# Substitutions in an antibody Fv modelled against a bacterial DGC domain containing protein

## The starting design and its pose

The starting design was an antibody Fv whose heavy chain (HC) and light chain (LC) both sat against the target, a bacterial DGC domain containing protein. All structures and outcomes described here came from computation, and no affinity was measured.

Target sequence: MSTNKIGVIACSGEECLGGTISRLAVRKTMEELRPGTTTTLCLPLFIAGDGGEREFAEKYPTIAVDGCSKCCAKRAIEKYSNAVAGSVDIAQIIGLEAALGNPLSTRYLTAEHLELVNKTAAEICKIYDDIEAQQS

Starting design: VH: QVQLVQSGAEVKKPGASVKVSCKAFGYTFTGINMHWVRQAPGQGLEWVGWISPLDGNTNYAQKFQGRVTMTRDTSISTAYMELSRLRSDDTAVYYCARQDYHLPILEIWGQGTMVTVSS VL: DIQMTQSPSSVSASVGDRVTIACRASESFVYWFNWYQQRPGKAPQLLIYAASRLQSGVPSRFSGSGSGTDFTLTINSLQPEDFATYYCQQYNGRSYTFGGGTKLEIK

Modelled complex:
């Protein structure tokens, strides 16, 4: 299939709204908006030292999608592999108070929360498209 | 509103060290990497490295590995770059530059600090 | 490390002229490509990012293009404030590398 891949990595946060939005936005990007040329990493496996996950981030441009300004996905990738090609901090999109708000059940998403997912996925795609356009 | 203010000019002898400071205003200091870029008189721009103010993680250009140390003090929103074993060709203006929140671009620059190394 | 080769190293031009500056990367593994403007005695300023996107406040007479290894900055209808040095810059996940600069001087 495509030999050009761009990684899109969500934080694994379960303690705040931003964490839920990050995971859903990455899934939407991979499954709906940019299928076939996006892939993700298992962040816990990456942190635990898996060579395959870390090698991917060394070889391919990778966008970190973090649920809050602690930027755990970005920091993990930059500590153990290459620096990220782009970073989405959901707290910069929706504000820190909102990002640190109560986590969502994926069974009971509201239209307002789905709109935050869409907004975040749109930001991911802007960065993705800019990276892709700069490559030959 | 967002501003980076650097320490004043320095004159040093070869073999000494210099530590330049960069104080950040108008944004959350810990949330964005801080870069250092230098420019010798009449010459181009040269990237020195970056520091993550949140956890202190650093990435140095190969040329400076072993001579540069980047640190920060989050209580006063200040980043530091220390260059040791100075040589005359380290004479340059040293800039701090803040990365963008989302993109790996150098959006906001300090005013620069002239470091002169002469005997 | 990727090397960035700018050409020309200097250009003499008049107000109203069109100027084109080229930058070539030694490898095609460039994640981000940017242009900076530096006026004499001032810090550099971001001019263009992502090869072609104008930073906020940059006049439309500036444009950028290119991909892969070959990138171009074009200035249409030069103005007096455009006489400065221009630097290309790449980011590839490992390092930030600047071109040698192109000094744009008034004729």
């Amino acid at each position: 299939m495509s030999t050009n891949k761009i990684g899109v990595i969500a934080c694994s946060g379960e303690e705040c709204l931003g964490g839920t939005i990050s995971r859903l936005a990455v899934r939407k990007t991979m499954e709906e908006l940019r299928p076939g040329t996006t892939t993700t990493l298992c962040l816990p496996l990456f942190i635990a030292g898996d060579g395959g996950e870390r090698e991917f981030a060394e070889k391919y441009p990778t966008i970190a999608v973090d649920g809050c300004s602690k930027c755990c996905a970005k920091r993990a990738i930059e500590k153990y592999s290459n620096a990220v090609a782009g970073s989405v901090d959901i707290a910069q999109i929706i504000g820190l108070e909102a990002a640190l708000g109560n986590p969502l059940s994926t069974r009971y998403l509201t239209a307002e929360h789905l709109e935050l997912v869409n907004k975040t996925a749109a930001e991911i795609c802007k960065i993705y498209d800019d990276i892709e356009a700069q490559q030959s | 509103q967002v501003q980076l203010v650097q320490s004043g000019a320095e004159v040093k002898k070869p073999g000494a060290s210099v530590k330049v400071s960069c104080k950040a205003f108008g944004y959350t200091f810990t949330g964005i990497n801080m870069h250092w870029v230098r420019q010798a008189p009449g010459q181009g721009l040269e990237w020195v490295g970056w520091i993550s103010p949140l956890d202190g993680n650093t990435n140095y250009a190969q040329k400076f590995q072993g001579r540069v140390t980047m640190t920060r003090d989050t209580s006063i929103s200040t980043a530091y770059m220390e260059l040791s074993r100075l040589r005359s060709d380290d004479t340059a203006v040293y800039y701090c530059a803040r990365q963008d929140y989302h993109l790996p671009i150098l959006e906001i620059w300090g005013q620069g600090t002239m470091v002169t190394v002469s005997s | 490390d990727i090397q960035m080769t700018q050409s020309p190293s200097s250009v003499s031009a008049s107000v109203g002229d069109r100027v084109t500056i080229a930058c070539r990367a030694s490898e095609s593994f460039v994640y981000w490509f940017n242009w900076y403007q530096q006026r004499p005695g001032k810090a550099p300023q971001l001019l263009i990012y992502a090869a072609s996107r104008l930073q906020s406040g940059v006049p439309s007479r500036f444009s950028g293009s290119g991909s892969g290894t070959d990138f171009t900055l074009t200035i249409n209808s030069l103005q007096p404030e455009d006489f400065a040095t221009y630097y290309c810059q790449q980011y590839n996940g490992r390092s930030y590398t600047f071109g040698g600069g192109t000094k744009l001087e008034i004729k």

Numbering runs sequentially along each chain rather than by an antibody scheme, and residues without an HC or LC label belong to the target.

At the centre, HC His102, LC Trp32, LC Tyr91 and LC Gly93 hydrogen-bonded to the target backbone along a loop and strand running from Ala83 to Ser87. On one flank, HC Trp50, HC Leu54 and HC Asp55 met the helix bearing Arg75 and Glu78. On the other, HC Leu103 and the LC lay along the helix bearing Ile127, Asp130 and Gln134. Each design was compared with the parent sequence, meaning the best one up to that point.

## LC CDR2 and CDR3

In our computational screen, glutamine in place of LC Ala50 was predicted to weaken binding greatly. The alanine had rested against helical Asp130, whereas the variant could not be placed reliably on the target. A methyl group may fit this spot where a longer side chain cannot, and alanine was retained.

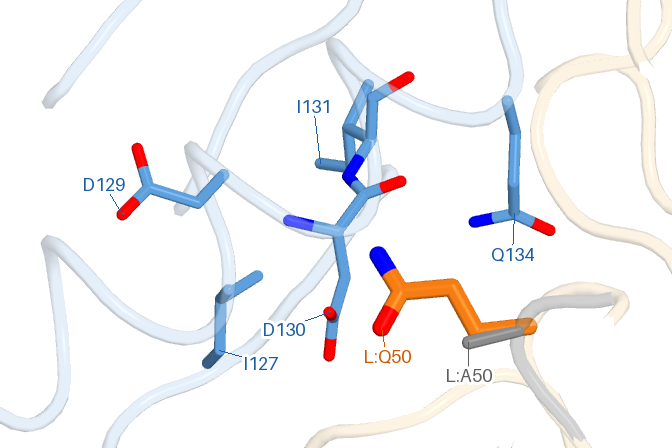
Glutamine (orange) in place of LC Ala50 (gray), overlaid on the parent pose, with target residues including Asp130 and Gln134 in blue. Throughout, dashed lines are the polar contacts of just the one model drawn; only those that persist from model to model count as bonds in the text.

Phenylalanine in place of LC Gly93 was computed to be highly unfavorable for binding. The glycine had formed a backbone-to-backbone hydrogen bond with Ala83, and no dependable pose emerged without it. Glycine permits close approach and unusual backbone angles, either of which this pairing might need, so it stayed.

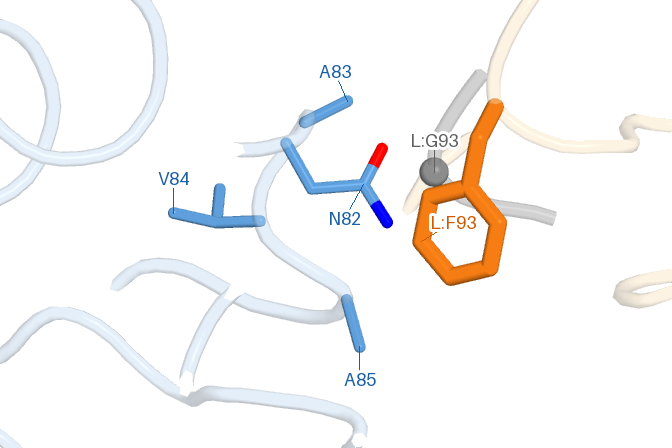
Phenylalanine in place of LC Gly93, beside target residues Asn82 to Ala85.

## HC CDR1 and CDR3

Glutamine in place of HC Asn33 gave a predicted tie with the parent sequence. The asparagine had only grazed Lys74 and Glu78. The longer amide hydrogen-bonded to Lys74, but HC Trp50 lost its packing against Glu78. Gain and loss may have cancelled, and the substitution was not kept.

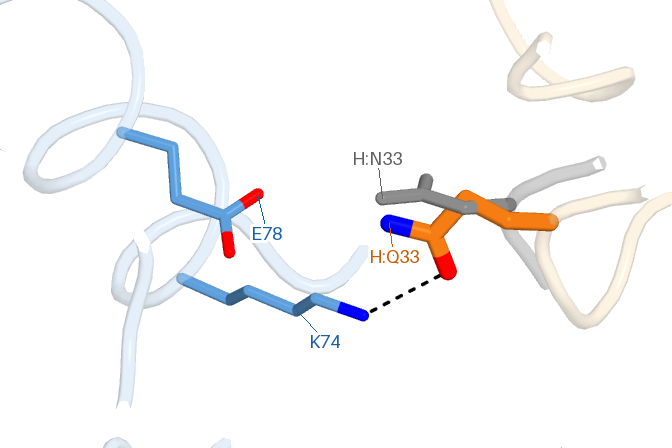
Glutamine in place of HC Asn33, with target Lys74 and Glu78.

Asparagine in place of HC His102 was predicted to strengthen binding greatly. The histidine had paired its backbone with that of Ser87, in the target strand, and leaned against the same residue. Asparagine preserved the pairing and traded the packing for a side-chain hydrogen bond to the Ser87 backbone. A compact amide probably suits the exposed polar groups of a strand better than an imidazole ring does. This design became the parent sequence.

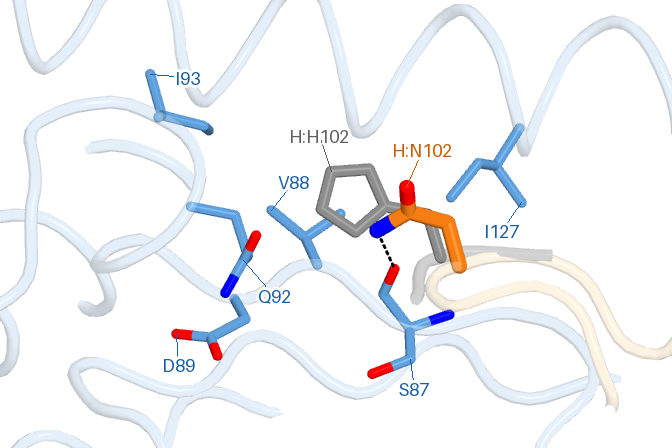
Asparagine in place of HC His102, with target Ser87, Val88 and their neighbours.

## The LC loops

Leucine in place of LC Phe33 was modelled as strongly unfavorable for binding. The phenylalanine had hydrogen-bonded to Gln134 through its backbone, and the variant's pose was uncertain. Since leucine offers the same backbone, that contact does not explain the result, although the ring may brace LC CDR1 from within. Phenylalanine was retained.

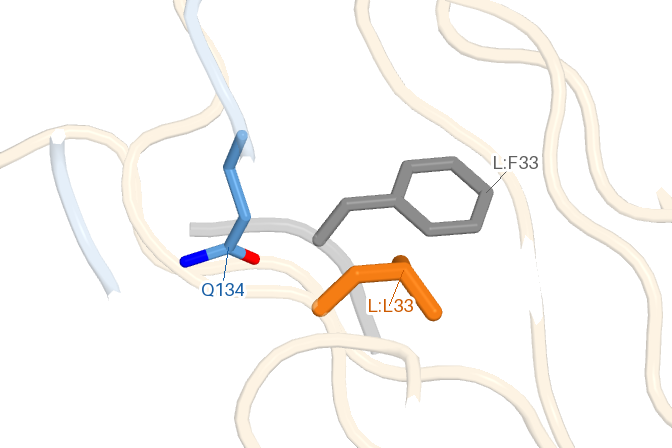
Leucine in place of LC Phe33, with target Gln134.

With tyrosine in place of LC Arg94, the predicted advantage went to the parent sequence, which was kept. In that parent the arginine made only marginal contact with Asn82, whereas the tyrosine packed against it. The added contact did not account for the decline, which might reflect the loss of positive charge or flexibility.

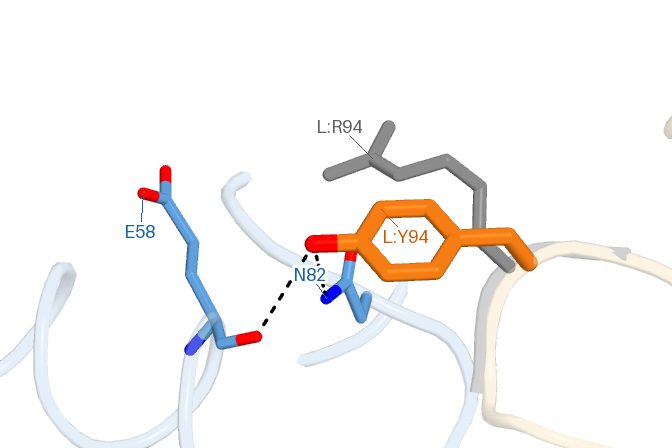
Tyrosine in place of LC Arg94, with target Glu58 and Asn82.

In the screen, histidine in place of LC Ala50 was predicted to weaken binding sharply. Alanine's fit against Asp130 gave way to a complex that could not be modelled with confidence. As with glutamine, crowding against the helix was a plausible cause, and the substitution was dropped.

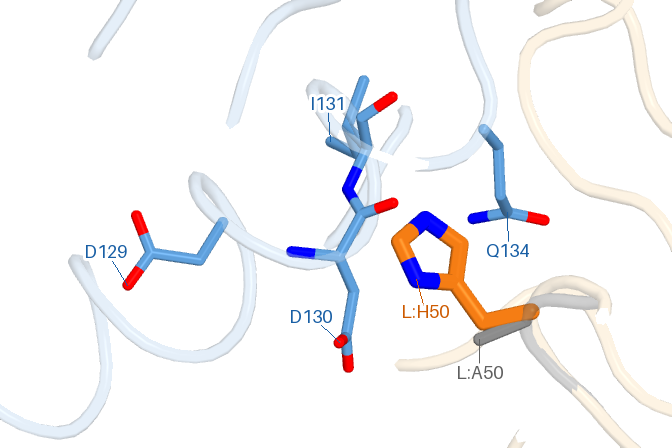
Histidine in place of LC Ala50, overlaid on the parent pose near target Asp129, Asp130, Ile131 and Gln134.

## CDR1 of both chains

Aspartate in place of HC Gly31 was computed to be favorable for binding. The glycine had merely brushed Lys74, while the aspartate hydrogen-bonded to Gln92. Its carboxylate presumably gave the target amide a partner that glycine could not supply. It joined HC Asn102 in the parent sequence.

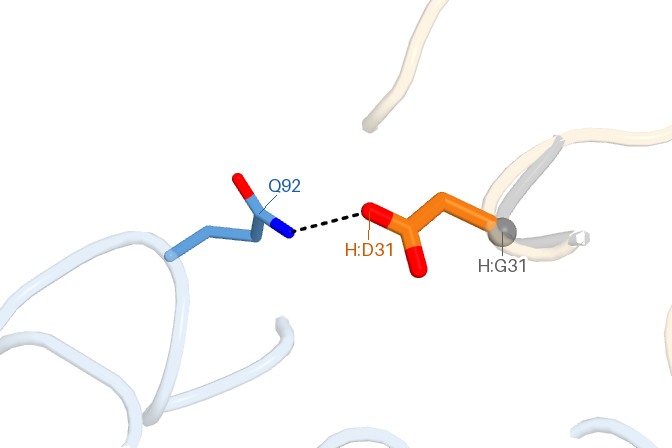
Aspartate in place of HC Gly31, with target Gln92.

Lysine in place of LC Tyr31 left the parent sequence with a large predicted advantage. The tyrosine had packed against Tyr60 and Pro61, hydrogen-bonded to the Lys59 backbone and engaged Gln134 through its own backbone. The lysine variant found no convincing pose and was set aside. A flexible, charged chain probably could not replace a flat ring tipped with a hydroxyl.

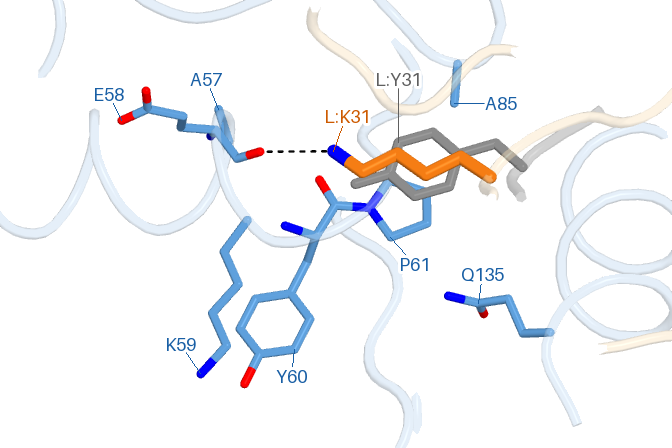
Lysine in place of LC Tyr31, with target residues including Lys59, Tyr60 and Pro61.

Tryptophan in place of LC Phe33 was predicted to leave binding essentially unchanged. The backbone hydrogen bond to Gln134 persisted, and new packing of LC Tyr31 on Ala85 and LC Ala51 on Gln134 brought no evident benefit. Together with the leucine design, this suggested that the position needs a large aromatic residue. The parent sequence kept phenylalanine.

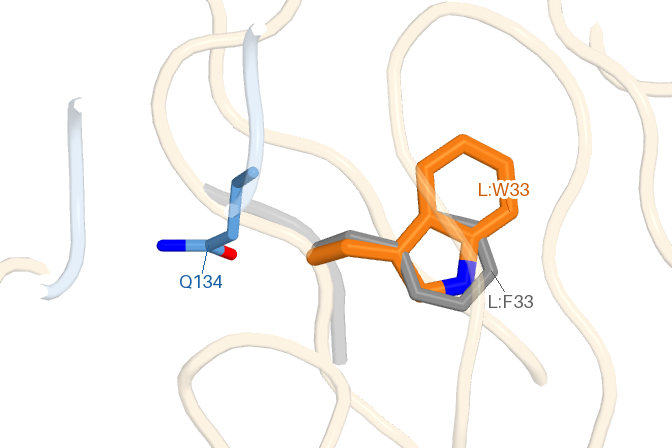
Tryptophan in place of LC Phe33, with target Gln134.

## The CDR3 loops and LC CDR2

Phenylalanine in place of LC Tyr91 was modelled as favorable for binding. The tyrosine had packed against Ala83 and Val84 and hydrogen-bonded to their backbone. Phenylalanine gave up those bonds and extended the packing to Ala85. Burying a hydroxyl among these small nonpolar residues may have cost more than its bonds repaid. The substitution was carried forward.

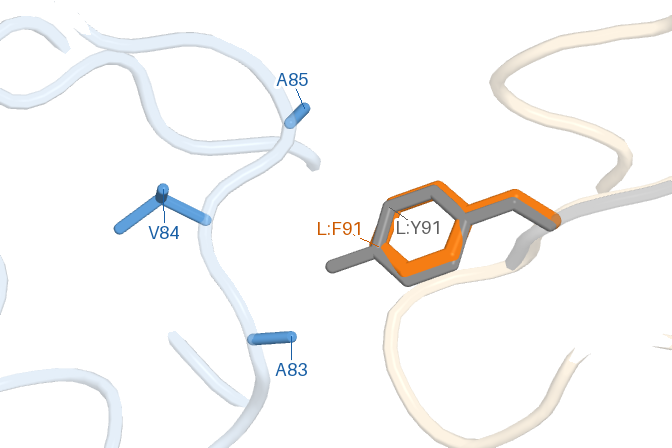
Phenylalanine in place of LC Tyr91, with target Ala83, Val84 and Ala85.

Lysine in place of LC Arg94 roughly tied with the parent sequence in predicted binding. Both side chains made only glancing contact with Glu58 and Asn82. Given the tyrosine result, this fitted a preference for a flexible cation at the rim of the interface. Arginine remained.

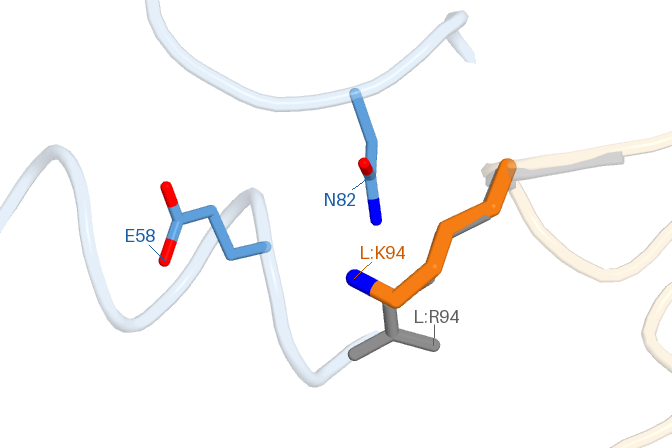
Lysine in place of LC Arg94, with target Glu58 and Asn82.

Phenylalanine in place of HC Pro104 was predicted to weaken binding greatly. The proline had sat against Ala85. Phenylalanine instead packed against Ala83 and paired its backbone with that of Ala85, on which LC Trp32 gained packing. However, LC Tyr31 lost its bond to Lys59 and its packing on Tyr60, and LC Phe91 lost its packing on Val84. The bulky ring appeared to unsettle the neighbouring LC contacts, and proline was kept.

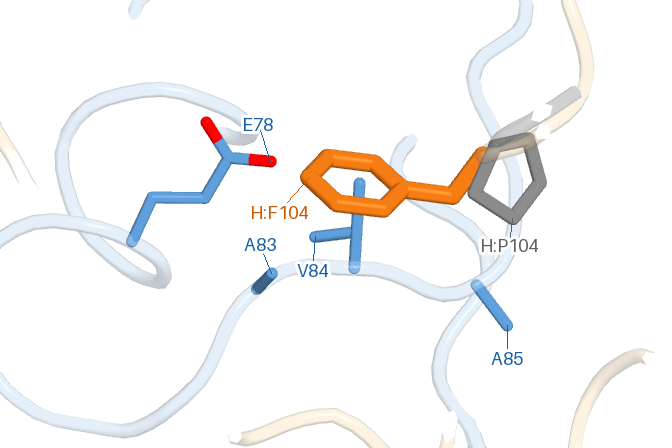
Phenylalanine in place of HC Pro104, with target Glu78 and Ala83 to Ala85.

Leucine in place of LC Ala50 was computed to be highly unfavorable for binding. Where alanine had fitted against Asp130, leucine yielded no trustworthy pose and was not adopted. Amide, aromatic and aliphatic replacements had all fared alike, pointing to size rather than polarity as the likely constraint.

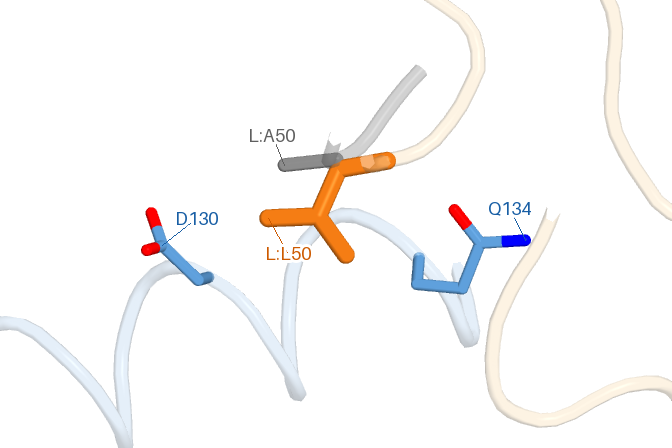
Leucine in place of LC Ala50, with target Asp130 and Gln134.

## The whole interface

The best design overall carried HC Asp31, HC Asn102 and LC Phe91. Its interface was modelled with confidence, and its predicted binding was far better than that of the starting design.

Final design: VH: QVQLVQSGAEVKKPGASVKVSCKAFGYTFTDINMHWVRQAPGQGLEWVGWISPLDGNTNYAQKFQGRVTMTRDTSISTAYMELSRLRSDDTAVYYCARQDYNLPILEIWGQGTMVTVSS VL: DIQMTQSPSSVSASVGDRVTIACRASESFVYWFNWYQQRPGKAPQLLIYAASRLQSGVPSRFSGSGSGTDFTLTINSLQPEDFATYYCQQFNGRSYTFGGGTKLEIK

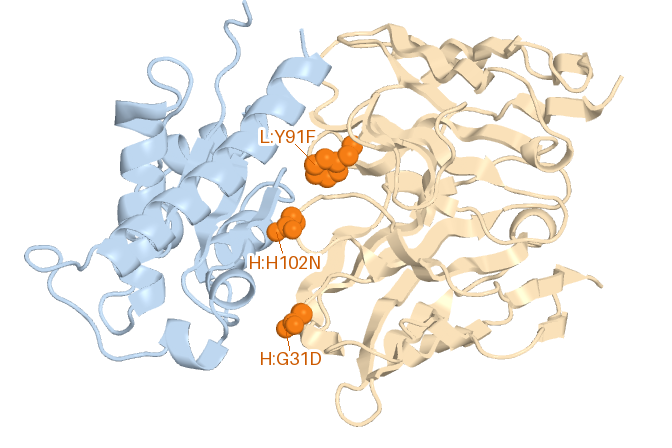
The final complex, with the target in pale blue, the binder in pale orange and the side chains that differ from the start as orange spheres.

The predictions favored a binder that follows the target backbone closely from Ala83 to Ser87. That meant a small amide at HC 102, proline at HC 104, glycine at LC 93 and a ring without a hydroxyl at LC 91. Around this centre they favored tyrosine at LC 31, a large aromatic at LC 33, aspartate at HC 31 and arginine or lysine at LC 94.

Packing by LC Trp32, HC Trp50, HC Leu54, HC Tyr101 and HC Leu103 also featured in the final model, as did salt bridges from HC Asp55 to Arg75 and from LC Arg53 to Asp130, although these positions were never varied. The predictions argued against adding bulk at LC 50, LC 93 or HC 104, against removing the rings at LC 31 and LC 33, and against assuming that an extra contact makes a better design.